Nanobody mutations against an HTH cro/C1-type domain-containing protein

The site on this HTH cro/C1-type domain-containing protein poses a problem of mixed chemistry. Aromatic and aliphatic side chains lie among acidic and basic ones, across both helices and loops, so a binder has to cover nonpolar surface without stranding the neighbouring charges. The binder here is a nanobody (VHH) of 122 residues.

Target sequence: MRTRIKEFRARHDLTQVDLTRMVNVRRETIVFLEKGEYNPPLKLAAKISYQFHEPIEVVFLFDSDELH

Starting nanobody sequence: QVQLVESGGGLVQAGASLRLSCAASGSISSIYILSTGWYRQAPGKQRELVAAIGGGGRYTNYADSVKGRFTISRDRAKNMVYLQMNSLKPEDTAVYYCNFEYYTDDDYDESWGQGTQVTVSS

A model of the two together, with the target as the first chain:
Amino acid sequence: MRTRIKEFRARHDLTQVDLTRMVNVRRETIVFLEKGEYNPPLKLAAKISYQFHEPIEVVFLFDSDELH
Amino acid sequence: QVQLVESGGGLVQAGASLRLSCAASGSISSIYILSTGWYRQAPGKQRELVAAIGGGGRYTNYADSVKGRFTISRDRAKNMVYLQMNSLKPEDTAVYYCNFEYYTDDDYDESWGQGTQVTVSS
Repeated sequence: MRTRIKEFRARHDLTQVDLTRMVNVRRETIVFLEKGEYNPPLKLAAKISYQFHEPIEVVFLFDSDELH
Repeated sequence: QVQLVESGGGLVQAGASLRLSCAASGSISSIYILSTGWYRQAPGKQRELVAAIGGGGRYTNYADSVKGRFTISRDRAKNMVYLQMNSLKPEDTAVYYCNFEYYTDDDYDESWGQGTQVTVSS
């Protein structure tokens, strides 16, 4: 999975720390998520996308081979 | 809830090594681990990140002051997290805490251990 979290954070003038406060996780979780460490739990993905006013599928991008 | 127990702290001379262990127990089979790691707090200072490893096990993050000296690792089968601390310095003196950050179903939670004292004398 790839994410556009860094891009959308920049559009909203948010740091990683700012985002962690908004979705109530530690900074390390956002750091690792931006690196593509794991697929987030659905609720976490939804909370992050909600802060950006975007659908989940715009912020979190599955590779085609992950869906087969 | 996940319960954490740290071990491996102690008093050592500068230049020595220590290995900290963190044993996780409780409702482990039903959680999604976001991150786990080690933090430390010296007297009069704020708790700071030492090392973290992601839930997928692929990525690590280290404080600049410990890079090249400390190594974080996990044993997922045993639900253990380790911190190998080499070339210890007096400035590494602190209480070291283990942390797990996780989801249970749709609920976010985190667990902290009780802490283990590491004291490095010159």

Numbering runs sequentially along each chain and follows no antibody scheme. Every structure is a computer prediction, and every effect is calculated from the modelled interface, not measured.

In the starting model, CDR1 lies over the target's Thr29, Phe32, Tyr38, Pro41 and Leu44. CDR2 covers the target's Phe32 and hydrogen-bonds to the stretch from Lys35 to Glu37. CDR3 reaches from the target's Asn24–Arg26 loop to the helix carrying Lys43, while framework residues meet its Arg26 and Glu28. All mutations are in the nanobody, and each candidate is made from and compared with the working design, the best one so far.

Candidate 1. Y32F and Y108T give a large predicted gain. In CDR1, the binder's Phe32 keeps the tyrosine's contact with the target's Tyr38 and Pro41 but gives up a hydrogen bond to the Asn39 backbone. In CDR3, Tyr108 rested against the target's Asn24 and Val25; the smaller Thr108 still touches Val25 and hydrogen-bonds to the Asn24 backbone. Elsewhere, the binder's Leu34 backbone gains a hydrogen bond to the target's Tyr38, its Ser35 gains one to Thr29, and its Glu101 reaches Val25. The loops may be seating more closely, though neither mutation can be credited alone. This becomes the working design.

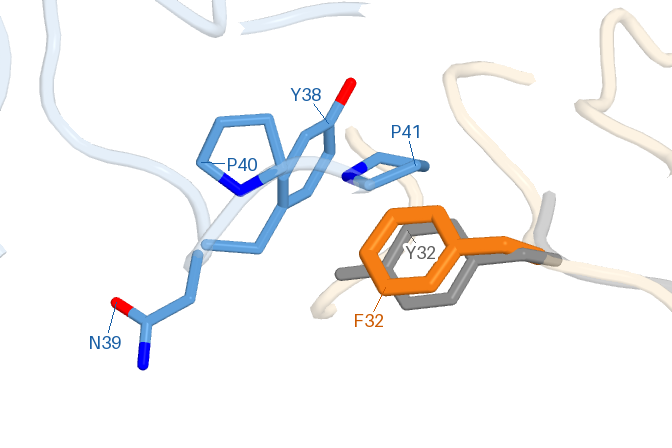
Y32F beside the target's Tyr38, Asn39, Pro40 and Pro41, with the old side chain in gray, the new one in orange and target residues in blue. These views use one predicted model apiece and draw its polar contacts as dashes; the discussion ignores those that don't recur across predictions.

Candidate 2. L34I with N99S is predicted to impair binding severely. Leu34 in CDR1 spans the target's Thr29, Tyr38, Pro41 and Leu44. Isoleucine, which branches closer to the backbone, keeps only Thr29 and Tyr38 and loses the backbone hydrogen bond to Tyr38. The binder's Phe32 also leaves the target's Tyr38 and Pro41. Ser99 in CDR3 hydrogen-bonds to the target's Arg26, which the asparagine only grazed, and further polar contacts appear, including a salt bridge from the binder's Asp107 to Lys43. These apparently cannot make up for the lost nonpolar fit. The working design stays.

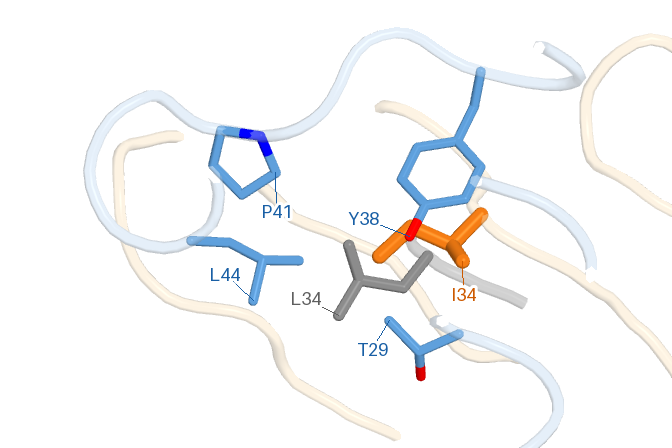
L34I with the target's Thr29, Tyr38, Pro41 and Leu44.

Candidate 3. For G55D, G57V and Y103R, the predicted effect is strongly negative. The complex cannot be modelled reliably, so only the old contacts offer clues. In CDR2, Gly55 sits at the edge of the target's Glu37 and Tyr38, and the Gly57 backbone hydrogen-bonds to Glu37. An aspartate could repel that glutamate, and a valine could strain the loop. In CDR3, Tyr103 covers the target's Pro41 and Leu44 and hydrogen-bonds to Lys47, so arginine would bring positive charge toward a lysine. None is kept.

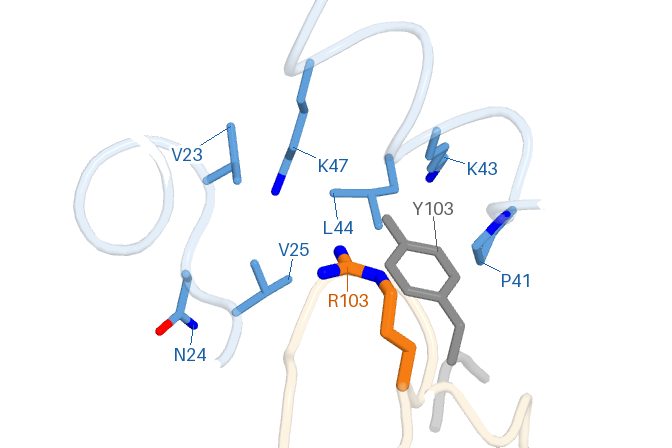
Y103R near the target's Pro41, Lys43, Leu44 and Lys47.

Candidate 4. F32P, E101K and T108R produce a large predicted loss, with no dependable placement of the nanobody. Proline removes the aromatic ring that lay against the target's Tyr38 and Pro41. The binder's Glu101 hydrogen-bonds to the target's Thr29 and Arg26 backbone, and Thr108 to the Asn24 backbone. Making both CDR3 positions basic would put positive charge around the target's Arg26, a plausible source of repulsion. The candidate is dropped.

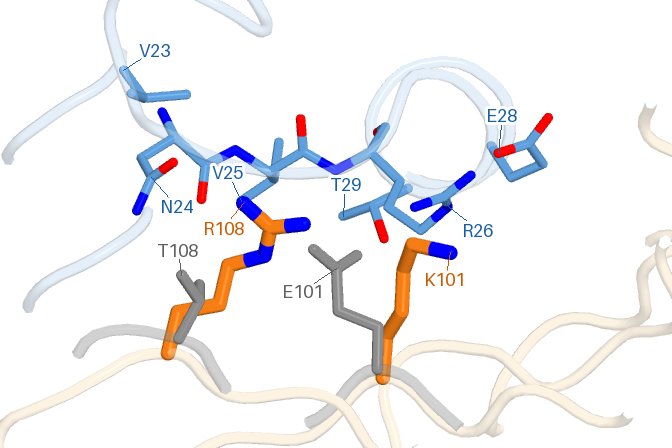
E101K and T108R laid onto the working design's pose, beside the target's Asn24, Val25, Arg26 and Thr29.

Candidate 5. The combination F32T, S35Y and I53W is predicted to weaken binding greatly, and its pose is too uncertain to read. Threonine offers the target's Tyr38 and Pro41 less surface than phenylalanine does. The binder's Ser35 sits against the target's Thr29 and Phe32, where a tyrosine may not fit. Ile53 in CDR2 only brushes the same phenylalanine, but tryptophan could crowd the loop around it. The working design is unchanged.

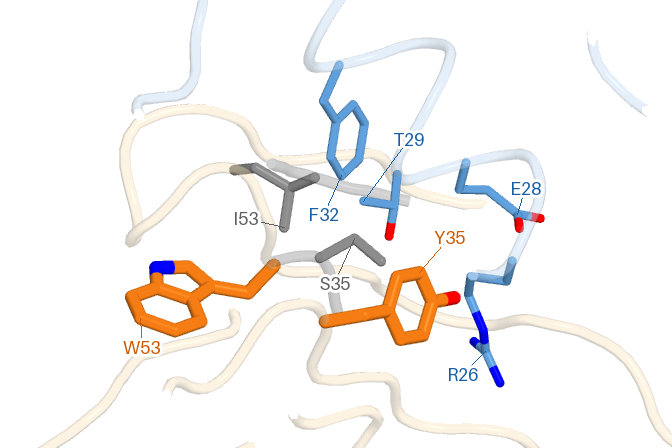
S35Y and I53W with the target's Arg26, Glu28, Thr29 and Phe32.

Candidate 6. A large predicted loss follows from L34W, A52M and Y59T, and no trustworthy complex emerges. Tryptophan may be too bulky for the space Leu34 occupies among the target's Thr29, Tyr38, Pro41 and Leu44. In CDR2, methionine lengthens a side chain that already meets the target's Glu28 and Phe32 as alanine. Threonine removes the Tyr59 ring that lay along the target's Phe32, Lys35 and Glu37. Any of these could contribute, and all are discarded.

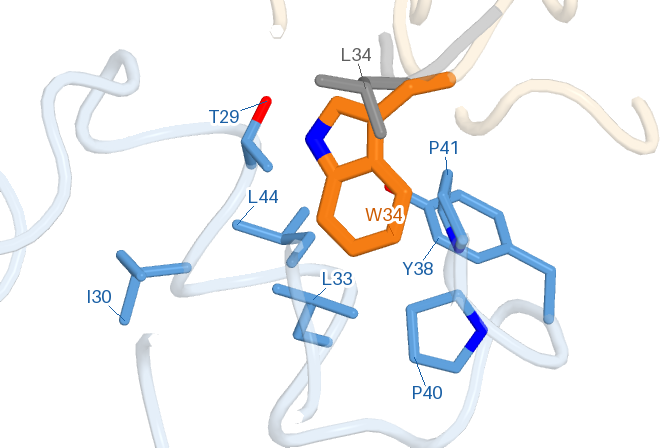
L34W superimposed on the working design's pose, among the target's Thr29, Tyr38, Pro41 and Leu44.

Candidate 7. With Y59A and D106E, the predicted effect is negative. Ala59 retains contact with the target's Phe32 and Glu37, including the backbone hydrogen bond, but no longer reaches Lys35. The binder's neighbouring Arg58 loses its hydrogen bond to the Gly36 backbone and its packing against Glu37. In CDR3, Glu106 forms a salt bridge with the target's Lys43, while the backbone hydrogen bond that Asp106 made to Lys47 disappears. Looser CDR2 packing may outweigh the new charge pair. Neither mutation is carried forward.

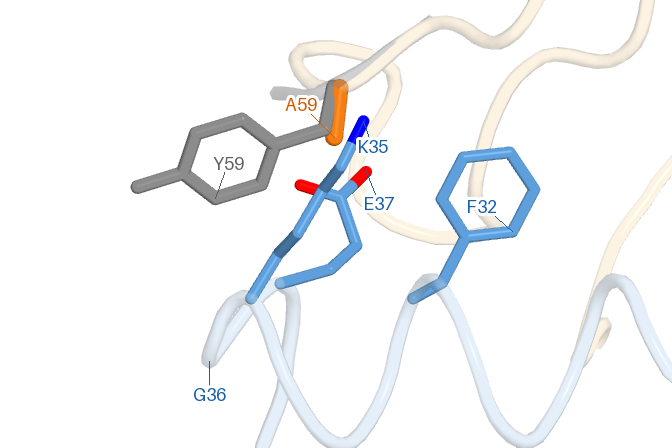
Y59A next to the target's Phe32, Lys35, Gly36 and Glu37.

Candidate 8. A52G and I53V are predicted to impair binding. Both shorten CDR2 side chains. The Ala52 methyl group rests against the target's Glu28 and Phe32, whereas glycine leaves Glu28 and hardly meets the ring. Position 53 is marginal to the target's Phe32 as either isoleucine or valine. The missing methyl is the likelier cause, although valine could also alter the nanobody's internal packing. The working design stands.

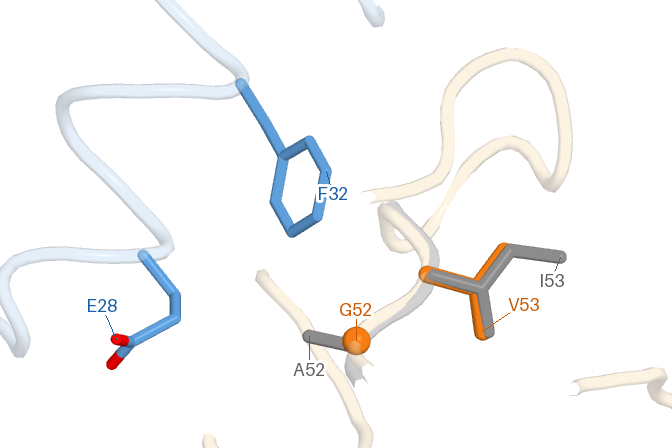
A52G and I53V facing the target's Glu28 and Phe32.

Candidate 9. S35P, A52K and Y59F bring a large predicted loss and leave the binding geometry unresolved. All three positions touch the target's Phe32. Proline removes the serine's hydrogen bond to the target's Thr29 and constrains the CDR1 backbone. Lysine might in principle pair with the target's Glu28, but it needs much more room than alanine. Phenylalanine keeps the ring at position 59 and looks the mildest change, though its effect cannot be separated. The set is rejected.

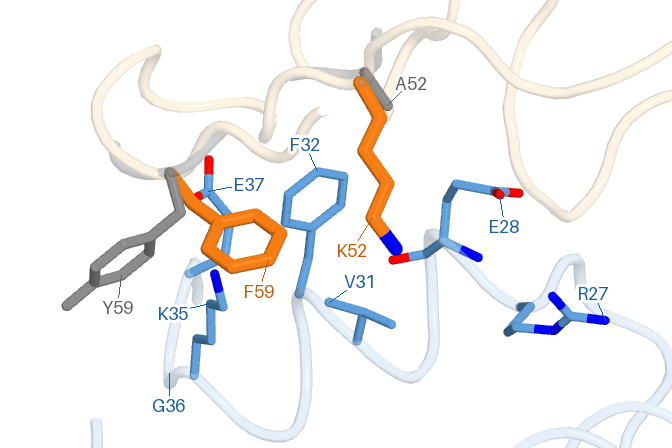
Y59F and A52K placed on the working design's pose, near the target's Glu28, Phe32, Lys35 and Glu37.

Candidate 10. Together, S35A, T104D and D109Q are predicted to improve binding. Ala35 keeps the contact with the target's Phe32 and gives up the serine's hydrogen bond to Thr29. CDR3 positions 104 and 109 have no consistent target contact before or after, and the binder's Asp106 loses its packing against Lys43. The contacts do not explain the gain. A small nonpolar group may suit the aromatic neighbour, or moving an acidic residue along CDR3 may help indirectly. All three enter the working design.

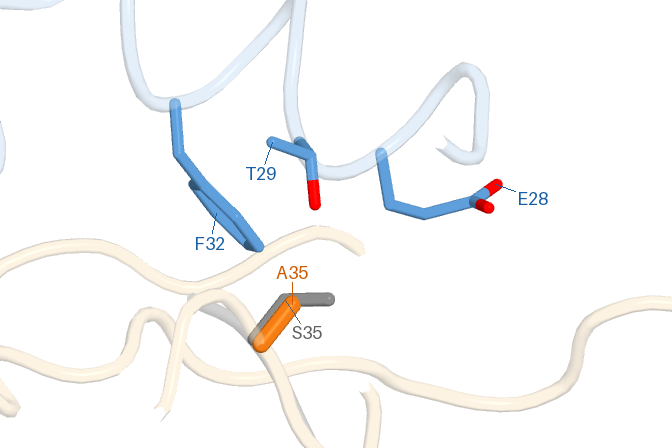
S35A alongside the target's Glu28, Thr29 and Phe32.

Candidate 11. T60S, D105E and D107G leave predicted binding essentially unchanged. Position 60 in CDR2 stays at the fringe of the target's Phe32 and Lys35, and position 105 loses a faint contact with Lys43. Gly107 gives up the aspartate's hydrogen bond to the target's Asn24 and its salt bridge with Lys47. The binder's Asp106–target Lys43 salt bridge also goes, as do the contacts of Tyr103 with Lys47 and of Leu34 with Leu44. That so much can go suggests this edge of the interface contributes little, perhaps because water competes for its charges. The mutations are not adopted.

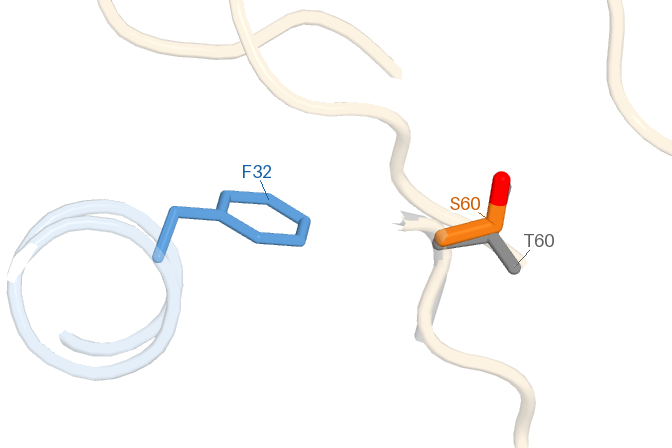
T60S and the target's Phe32.

Candidate 12. The predicted effect of A52Y, D106Q and T108L is strongly negative. Tyr52 keeps the target's Glu28 and Phe32 and extends to Arg26, but the binder's framework Tyr39 loses its hydrogen bond to Glu28, possibly through crowding. Leu108 still touches the target's Asn24 and Val25 but has no hydroxyl for the Asn24 backbone. Gln106 touches Lys43 without a salt bridge, and the binder's links to Lys47 vanish. Since similar lysine contacts were dispensable in candidate 11, positions 52 and 108 are the stronger suspects. Nothing is retained.

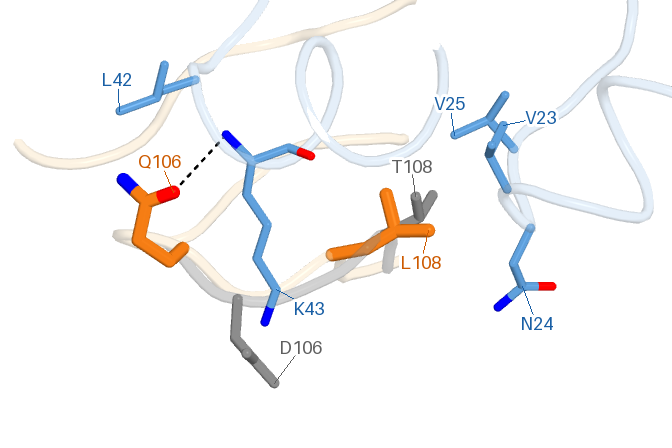
T108L and D106Q near the target's Asn24, Val25 and Lys43.

Candidate 13. I28L and S30E have a neutral predicted effect. Neither CDR1 position makes a lasting contact with the target before or after, which probably explains why the changes in branching and charge are tolerated. The working design remains as it is.

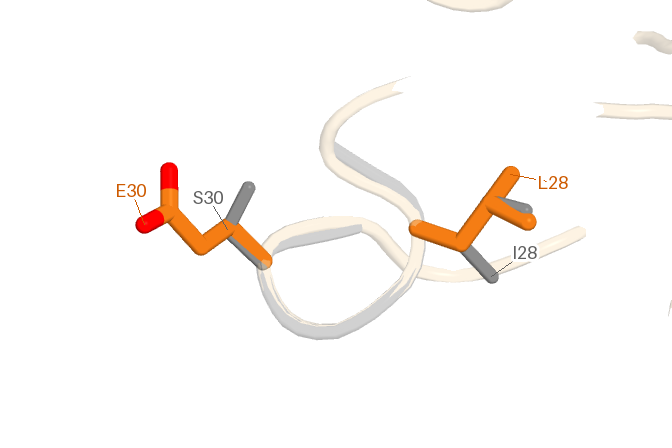
I28L and S30E, with no target residue close enough to be drawn.

Candidate 14. F32Y, L34S and D107S cause a large predicted loss, without a credible bound arrangement. Tyrosine at binder position 32 was compatible with the starting complex, and the Asp107 side chain was removed without net cost in candidate 11. Suspicion therefore falls mainly on Ser34, which is too short and polar to replace leucine against the target's Tyr38, Pro41 and Leu44. The candidate is set aside.

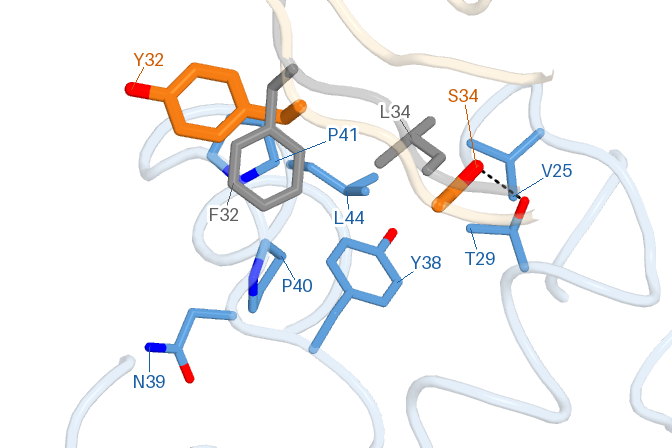
L34S and F32Y by the target's Thr29, Tyr38, Pro41 and Leu44.

Candidate 15. I53A, G54N and G55R are predicted to impair binding heavily, and the model settles on no reliable pose. These CDR2 residues make only glancing contact with the target: Ile53 with Phe32, Gly54 with Phe32 and Glu37, and Gly55 with Glu37 and Tyr38. Their role may be to shape the loop that hydrogen-bonds to Glu37, since glycine permits tight turns and close approach. Even an arginine that could pair with that glutamate does not rescue the combination, which is not kept.

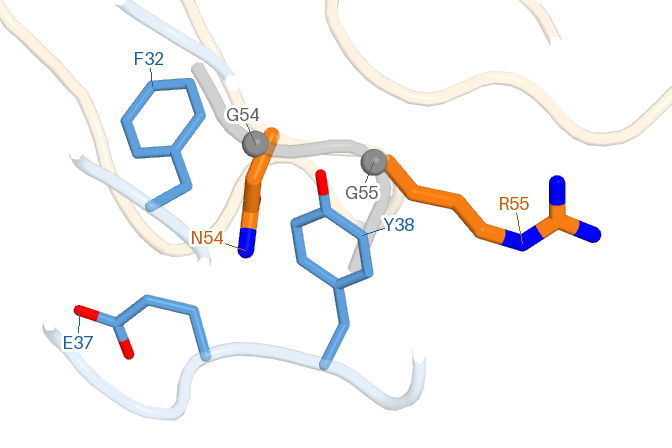
G54N and G55R near the target's Phe32, Glu37 and Tyr38.

Candidate 16. G54L with D107N gives a large predicted loss, again with no well-defined complex. Asparagine removes the charge that paired with the target's Lys47, but candidate 11 tolerated losing that pair. The more probable cause is Leu54, which adds bulk where glycine lies close to the target's Phe32 and Glu37. The working design is retained.

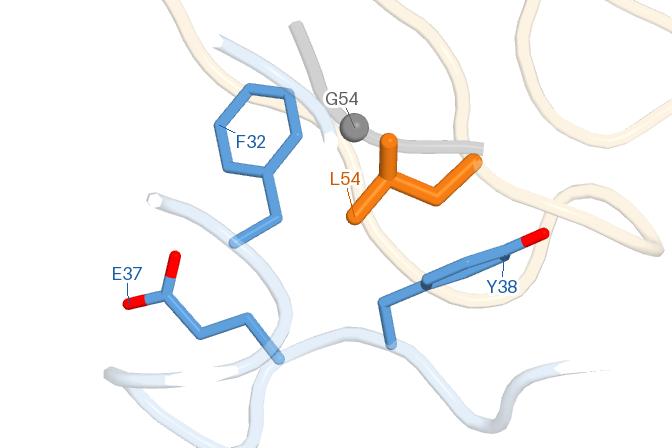
G54L beside the target's Phe32, Glu37 and Tyr38.

The best design overall is candidate 10, which carries Y32F, S35A, T104D, Y108T and D109Q. It shows a large predicted gain over the start, and its modelled interface is of moderate confidence.

Final nanobody sequence: QVQLVESGGGLVQAGASLRLSCAASGSISSIFILATGWYRQAPGKQRELVAAIGGGGRYTNYADSVKGRFTISRDRAKNMVYLQMNSLKPEDTAVYYCNFEYYDDDDTQESWGQGTQVTVSS

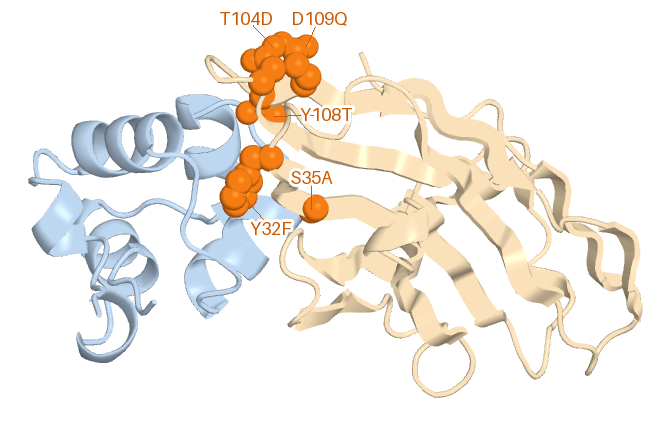
The whole final complex, with the target in pale blue, the binder in pale orange and side chains that differ from the start as orange spheres.

Because mutations always came in groups, the preferences at individual positions are inferences. On the target's Tyr38, Pro41 and Leu44, the predictions favor close nonpolar cover from an aromatic ring at binder position 32, leucine at 34 and tyrosine at 103. Around the target's Phe32, they favor alanine at binder positions 35 and 52, with tyrosine at 59. The target's Glu37 is met largely by the CDR2 backbone from Gly56 to Tyr59, and the glycine-rich turn appears best left intact.

Along the target's Asn24–Thr29 stretch, the favored designs offer a small hydrogen-bonding threonine at binder position 108, glutamates at 101 and 110 near Arg26, and framework Tyr39 bonded to Glu28. Salt bridges to the target's Lys43 and Lys47 look optional, and binder positions 28 and 30 tolerate the changes tried. The predictions argue against bulk at binder positions 35, 52 and 54, against trimming Ala52 to glycine, against basic CDR3 residues facing the target's Arg26 or Lys47, and against trading the fit of Leu34 for extra polar contacts.